# Nanobody mutations against an IrrE N-terminal-like domain

The target is an IrrE N-terminal-like domain-containing protein from Spirosoma.

Target sequence: MVPELQGTPASVDPLTGTMLVSAQWWNSASFDERLFVLLHECGHLEAQGGEFEADRWALDTYAQKGYSLKGAVLAFTHIMPFTTTEQYQRGTALLRQALQLQHSPTGSNR

Starting nanobody, numbered sequentially along the chain: DVQLQESGGGLVQAGGSLRLSCAASGSLLDYLHVGWWRQAPGKEREFVARIDDEGITLLADSVKGRFTISIDSAENTLALQMNRLKPEDTAVYYCFAWPLGLYWGQGTQVTVSS

Predicted complex (target, then binder):
């Protein structure tokens, strides 16, 4: 049993790569909620940045793998409590990124 | 851009009630979140309450059980019913709407005297 994860349903230890996920949350979460949360935590390992960088990495990965960007944004809005200015700023940045990704050229490998 | 206008603030005795209203230039139902924040002198702006596009509400612990948030879709207004007011509720109250940026109104002063 994993205790409350500091206002998120999951976390990752950057030294070991071990991911902790609340079992109760997982069982009730949608596909996109599960996937976005997992990718966000992977983003902490890959980007080694703060919350904005992890969000950006997660959504970039969504686009790369062909998952629904709208699904990711809706999952974020359902997961995030939105009780701080920073949380709204993260939401705004994520929406802006999603719009940019929808208008990116579909692509050849460079 | 959306324009938000708060009203209903004023001076009230502790234990009293006020109802704040927020009118928007566009339909409030087009936003994912609409709600209220407040800022007391010398303090950071703090979350008070919000309602989402599914009608789900969230209130800050400090106001839970005393404040109620609602949307009147016929009038296109967001309301905050504030009951059992305390001096610590004294603040400028701001309406907000999200997304398409984080939009704020100009604020309405609420003063609760002991």
């Amino acid at each position: 049993m994993v205790p409350e994860l500091q206002g998120t349903p999951a976390s990752v230890d950057p030294l070991t790569g071990t991911m902790l996920v609340s079992a109760q949350w997982w069982n009730s979460a949608s596909f996109d909620e599960r996937l976005f949360v997992l990718l966000h935590e992977c983003g902490h390992l890959e980007a080694q940045g703060g919350e904005f960088e992890a969000d950006r990495w997660a959504l970039d990965t969504y686009a790369q793998k062909g998952y629904s960007l709208k699904g990711a944004v809706l999952a974020f809005t359902h997961i995030m409590p939105f009780t701080t200015t920073e949380q709204y700023q993260r939401g705004t940045a994520l929406l802006r990124q999603a719009l940019q990704l929808q208008h990116s050229p579909t692509g050849s490998n460079r | 851009d959306v324009q938000l206008q708060e009203s209903g603030g004023g001076l009230v005795q502790a234990g009293g009630s006020l109802r704040l209203s927020c009118a928007a230039s566009g339909s409030l139902l087009d936003y994912l979140h609409v709600g209220w924040w407040r800022q007391a002198p010398g303090k950071e702006r703090e979350f008070v309450a919000r309602i989402d596009d599914e009608g789900i509400t969230l209130l800050a612990d400090s106001v839970k059980g005393r404040f109620t948030i609602s949307i009147d879709s016929a009038e296109n207004t967001l309301a905050l019913q504030m009951n059992r007011l305390k001096p610590e509720d004294t603040a400028v109250y701001y309406c907000f709407a999200w997304p398409l940026g984080l939009y704020w109104g100009q604020g309405t002063q609420v003063t609760v005297s002991s």

All structures here, and all gains, losses and neutral effects, are computed rather than measured.

## Design 1: F96Y and L102I

The binder's F96 and L102, both in CDR3, pack against Y88 on a target helix. With F96Y and L102I, predicted binding improves, and this design becomes the running best.

Both new residues still pack on target Y88, and the tyrosine adds a hydrogen bond to it. The backbone of binder L100 also gains a hydrogen bond to target R96. Either bond could help, but neither mutation can be credited separately.

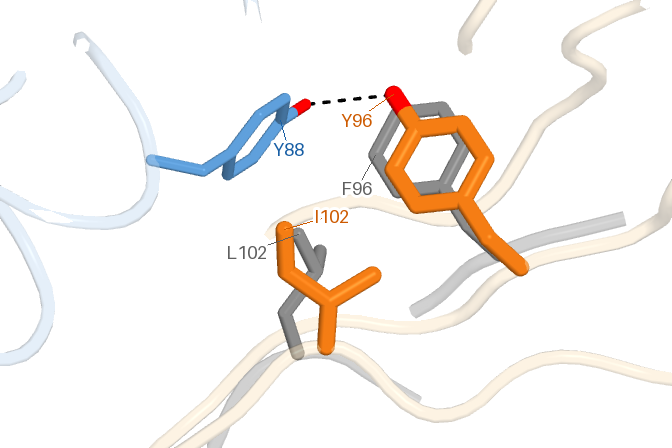
F96Y and L102I beside target Y88, with old side chains in gray, new ones in orange and target residues in blue. Here and below, any dashes link polar atoms that lie close in one sampled model; the description keeps to bonds found in a majority of the models.

## Design 2: H33Y and W98F

Binder H33, in CDR1, packs on target F82 and Y88 and hydrogen-bonds to Y88. Binder W98, in CDR3, lies against target T77, F82, Y88, G91 and L95 and hydrogen-bonds to T92. In this variant, the predicted bond with the target is far weaker than in the running best.

No reliable pose emerges. Tyrosine is longer than histidine, and phenylalanine lacks tryptophan's ring NH, so either could disturb the fit.

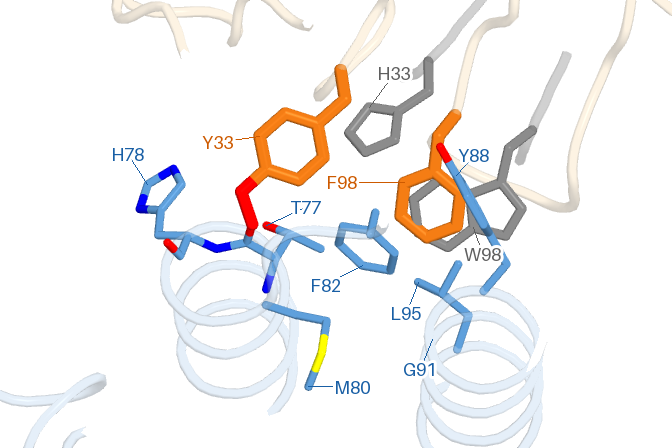
H33Y and W98F among target residues including T77, F82, Y88 and L95.

## Design 3: L58F and L100I

Binder L58, in CDR2, grazes target P81 and T83. Binder L100, in CDR3, packs on target L95 and L99 alongside its backbone bond to R96. Bottom line on this pair: predicted binding is about the same, and the running best stays.

F58 makes no lasting contact, and I100 only brushes target R96. The lost contacts seem to cost little, suggesting that both positions are peripheral.

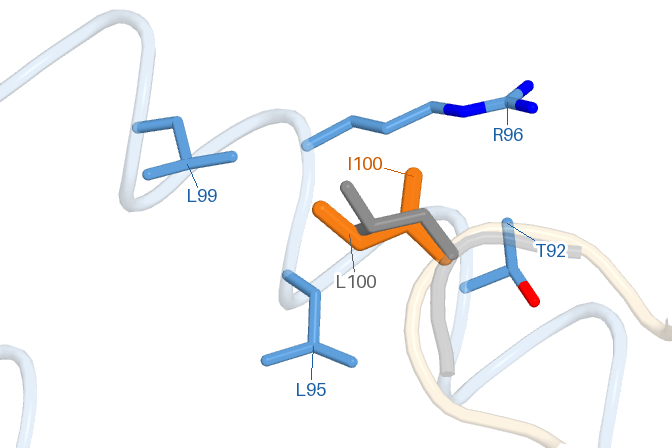
L100I near target T92, L95, R96 and L99.

## Design 4: L100F and I102T

Binder L100 rests on target L95 and L99 and bonds to R96 through its backbone, while binder I102 packs on target Y88. In this variant, predicted recognition of the target is essentially intact, and the running best is unchanged.

Neither F100 nor T102 keeps a consistent contact. This end of CDR3 apparently tolerates changes in size and polarity.

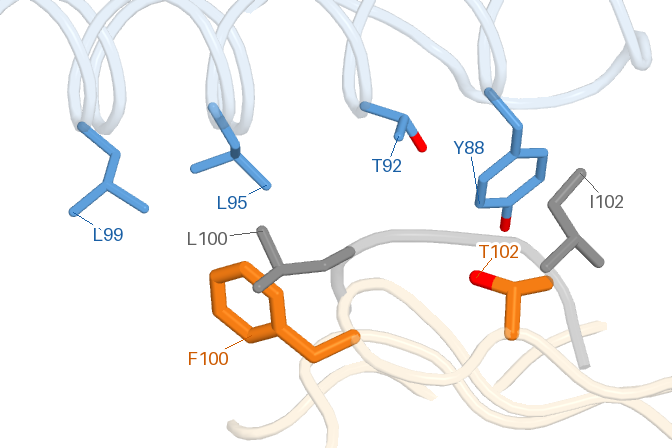
L100F and I102T near target Y88, T92, L95 and L99.

## Design 5: Y96R and L100I

Binder Y96 packs on and hydrogen-bonds to target Y88, and binder L100 contacts target L95, R96 and L99. With Y96R and L100I, predicted binding weakens sharply.

The binder cannot be placed with confidence. L100I was tolerated in design 3, so the arginine is the likelier cause: it puts a flexible, charged chain where a ring met target Y88.

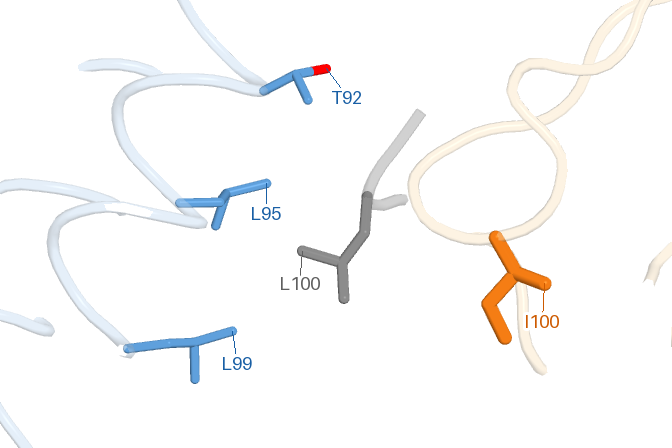
L100I near target T92, L95 and L99, with the variant laid onto the earlier design's pose.

## Design 6: H33W

Binder H33 sits against target F82 and Y88, hydrogen-bonding to the latter. In the H33W variant, the modelled bond with the target is much weaker than in the running best.

The model finds no convincing arrangement. Tryptophan retains a ring NH but is much bulkier, and probably cannot fit in the histidine's space.

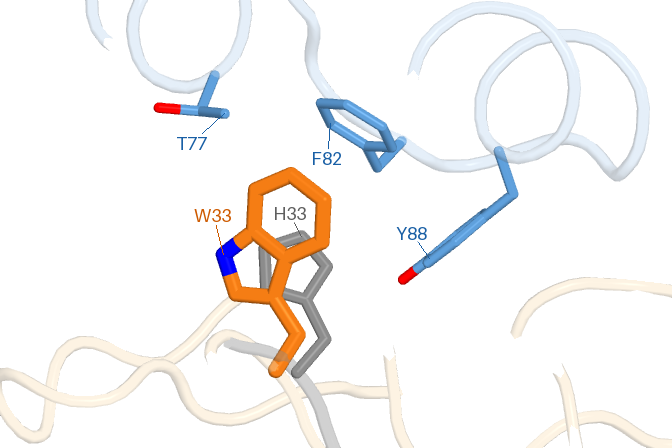
H33W beside target T77, F82 and Y88.

## Design 7: H33Y

The histidine that contacts target F82 and Y88 now becomes tyrosine, with no partner mutation. Bottom line on H33Y: far poorer predicted binding.

The pose is again uncertain. This mutation is enough to account for design 2, leaving the effect of W98F unknown. An aromatic ring with a polar group does not suffice, probably because size and hydrogen-bond geometry both matter.

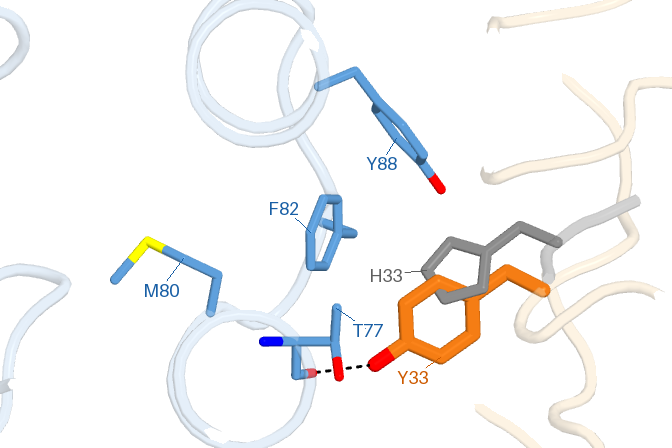
H33Y beside target T77, M80, F82 and Y88.

## Design 8: W98Q and P99I

Binder W98 spans the target from T77 and F82 to L95 and hydrogen-bonds to T92. Its CDR3 neighbor P99 only skims target L95. In this variant, predicted recognition of the target is far poorer.

No dependable pose is found. Glutamine can hydrogen-bond but cannot replace a broad, flat ring, which is a plausible cause. P99I may also contribute by reshaping the loop.

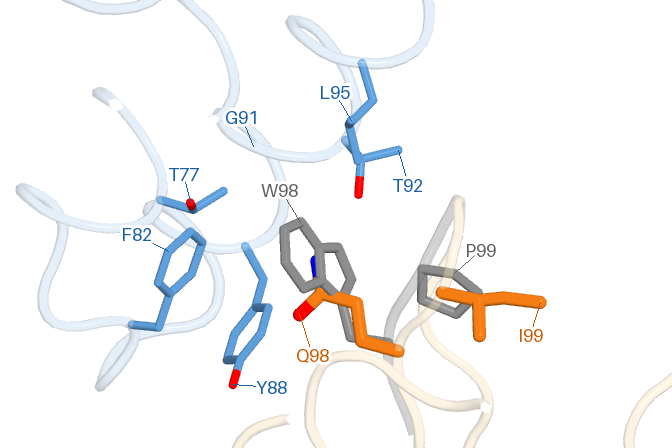
W98Q and P99I near target F82, Y88, T92 and L95, with the variant laid onto the earlier design's pose.

## Design 9: P99G

Binder P99 makes only glancing contact with target L95. With P99G, predicted binding improves, and this design becomes the running best.

G99 touches target L95 just as lightly, so the contacts do not explain the gain. Glycine allows backbone angles that proline forbids, and may let the loop settle more comfortably around binder W98.

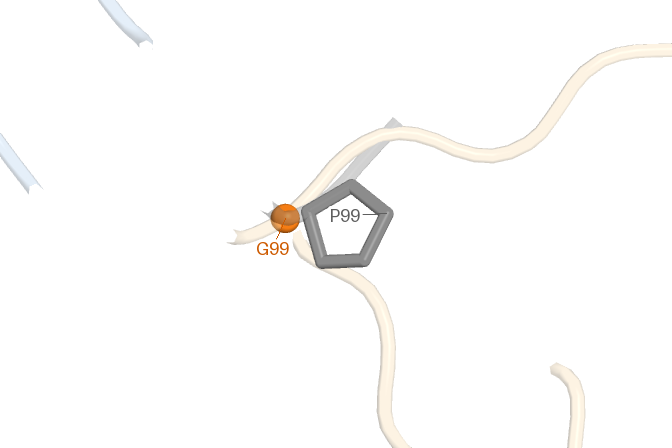
P99G, with no target residue close enough to be drawn.

## Design 10: L58H and Y96F

Binder L58 brushes target P81 and T83, and binder Y96 packs on and hydrogen-bonds to target Y88. In this variant, the predicted bond with the target is stronger than in the running best, which it replaces.

H58 grazes only target T83. F96, the starting residue, keeps the packing on target Y88 without the hydrogen bond, and binder I102 gains contact with target Q89. The tyrosine hydroxyl thus appears dispensable, though the gain cannot be assigned to either mutation.

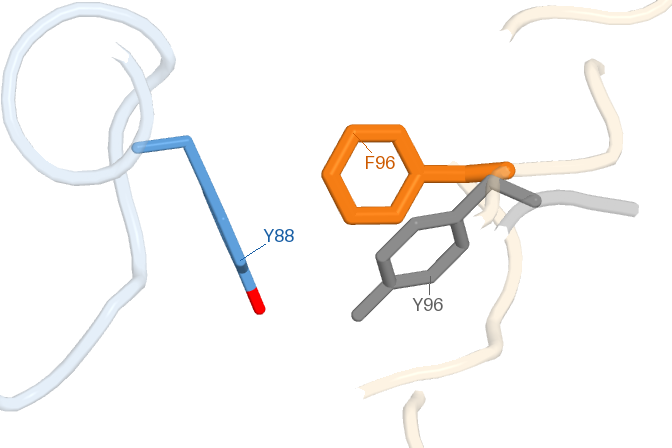
Y96F beside target Y88.

## Design 11: L32Y and F96Y

Binder L32, in CDR1, packs on target L95, and binder F96 on target Y88. Bottom line on this pair: much poorer predicted binding.

The pose shifts. Y32 lies on target K70, V73 and L74, and Y96 has no stable contact. Binder H33 loses target Y88 and meets T77, binder W37 loses target T84, and binder W98 adds packing on target V73 and T92. Since Y96 was accommodated earlier, the larger residue at 32 is the likelier cause.

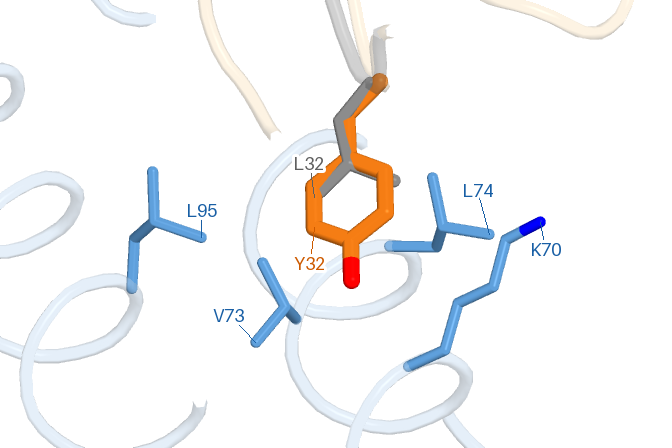
L32Y with target K70, V73, L74 and L95, the old binder laid onto the new pose.

## Design 12: H33D and G101D

Binder H33 contacts target F82 and Y88, while binder G101, in CDR3, lightly touches target T92 and R96. In this variant, predicted recognition of the target is much poorer.

D33 keeps the packing and hydrogen bond with target Y88 but loses F82. D101 forms a salt bridge with target R96, and binder R50 trades its bond to the backbone of target F82 for packing. The salt bridge evidently cannot offset the damage, which may come from placing a charge among aromatic rings or from losing glycine's flexibility.

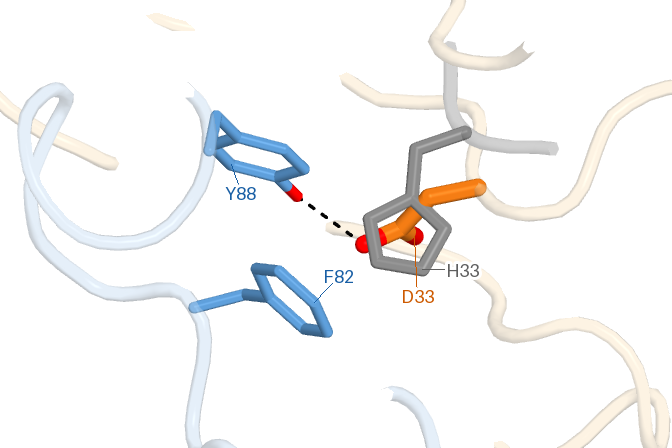
H33D beside target F82 and Y88.

## Design 13: W98Y and I102Q

Binder W98 covers target T77, F82, Y88, G91 and L95 and hydrogen-bonds to T92. Binder I102 packs on target Y88 and Q89. With W98Y and I102Q, predicted binding weakens.

Y98 keeps most of the packing but loses target T77 and the bond to T92. Q102 retains isoleucine's contacts and bonds to target T92 itself. Position 102 tolerated threonine in design 4, so the smaller ring at 98 is the more probable cause.

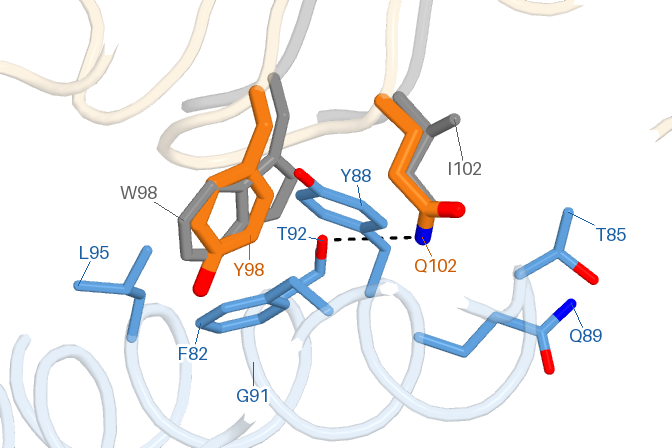
W98Y and I102Q among target residues including F82, Y88, Q89, T92 and L95.

## Design 14: H33L and R50F

Binder H33 packs on target F82 and Y88 and bonds to Y88. Binder R50, in CDR2, hydrogen-bonds to the backbone of target loop residues P81 and F82. In this variant, the computed bond with the target is far weaker than in the running best.

The binding position is unresolved. Neither new side chain can hydrogen-bond, so both polar attachments are presumably lost, though their separate costs are unknown.

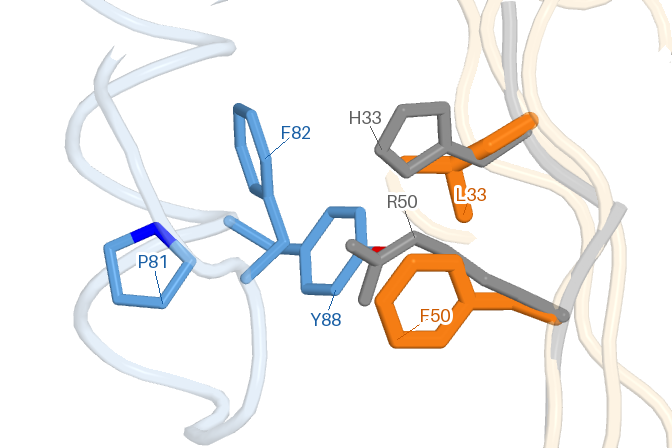
H33L and R50F near target P81, F82 and Y88, with the variant laid onto the earlier design's pose.

## Design 15: F96W

Binder F96 rests its ring on target Y88. Bottom line on F96W: poorer predicted binding.

W96 still packs on target Y88 and gains no new partner. The contacts do not explain the loss, but the larger ring may crowd a space that suits phenylalanine or tyrosine.

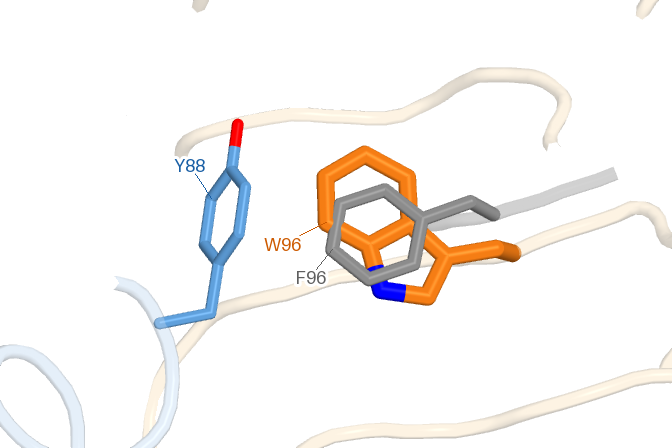
F96W beside target Y88.

## Design 16: G99N and G101L

Binder G99 skims target T92 and L95, and binder G101 skims target T92 and R96. In this variant, predicted recognition of the target is far poorer.

N99 brushes target L95, and L101 brushes target T92 and R96. These similar contacts offer little explanation. One or both glycines may permit a loop shape that other residues strain.

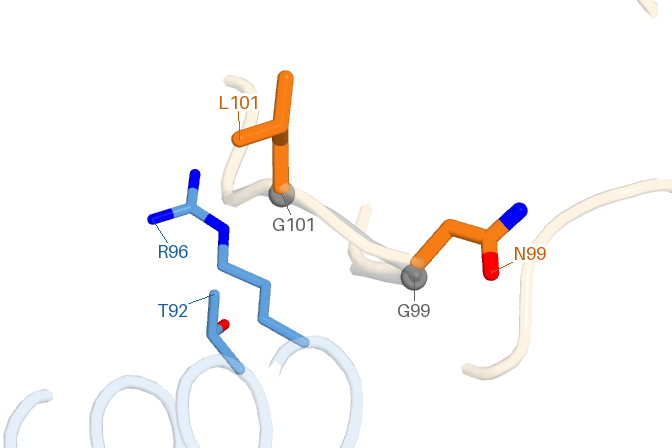
G99N and G101L near target T92 and R96.

## The overall best design

Design 10 is the overall best, carrying L58H, P99G and L102I, with position 96 back to phenylalanine. It is predicted to bind far better than the starting nanobody, and its modelled interface is moderately confident.

Final sequence: DVQLQESGGGLVQAGGSLRLSCAASGSLLDYLHVGWWRQAPGKEREFVARIDDEGITHLADSVKGRFTISIDSAENTLALQMNRLKPEDTAVYYCFAWGLGIYWGQGTQVTVSS

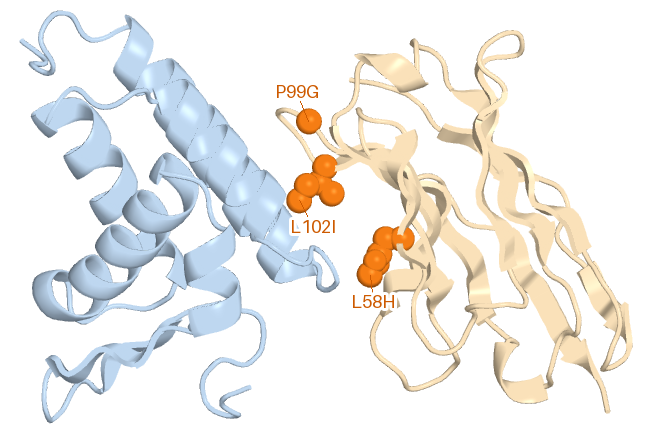
The final complex, with the target in pale blue, the binder in pale orange and side chains that differ from the start as orange spheres.

## What this target wants from a binder

The predictions favor a close fit around target F82 and Y88. On the binder, that means histidine at 33 for compact packing and a hydrogen bond, tryptophan at 98 for broad coverage and a bond to target T92, and a single aromatic ring at 96, phenylalanine in the best design.

Binder R50 holds the target's P81–F82 backbone, although it was never mutated alone. Framework residues W37, F47 and W104, all untested, supply aromatic packing along target T83–T85.

Glycine is favored over proline at binder 99, and glycine at 101 appears worth keeping. Binder positions 58, 100 and 102 are more tolerant.

The predictions argue against larger rings at binder 33 and tryptophan at 96. Evidence from paired mutations also disfavors tyrosine at 32, aspartate or leucine at 33, arginine at 96, smaller residues at 98, and replacing both CDR3 glycines at 99 and 101.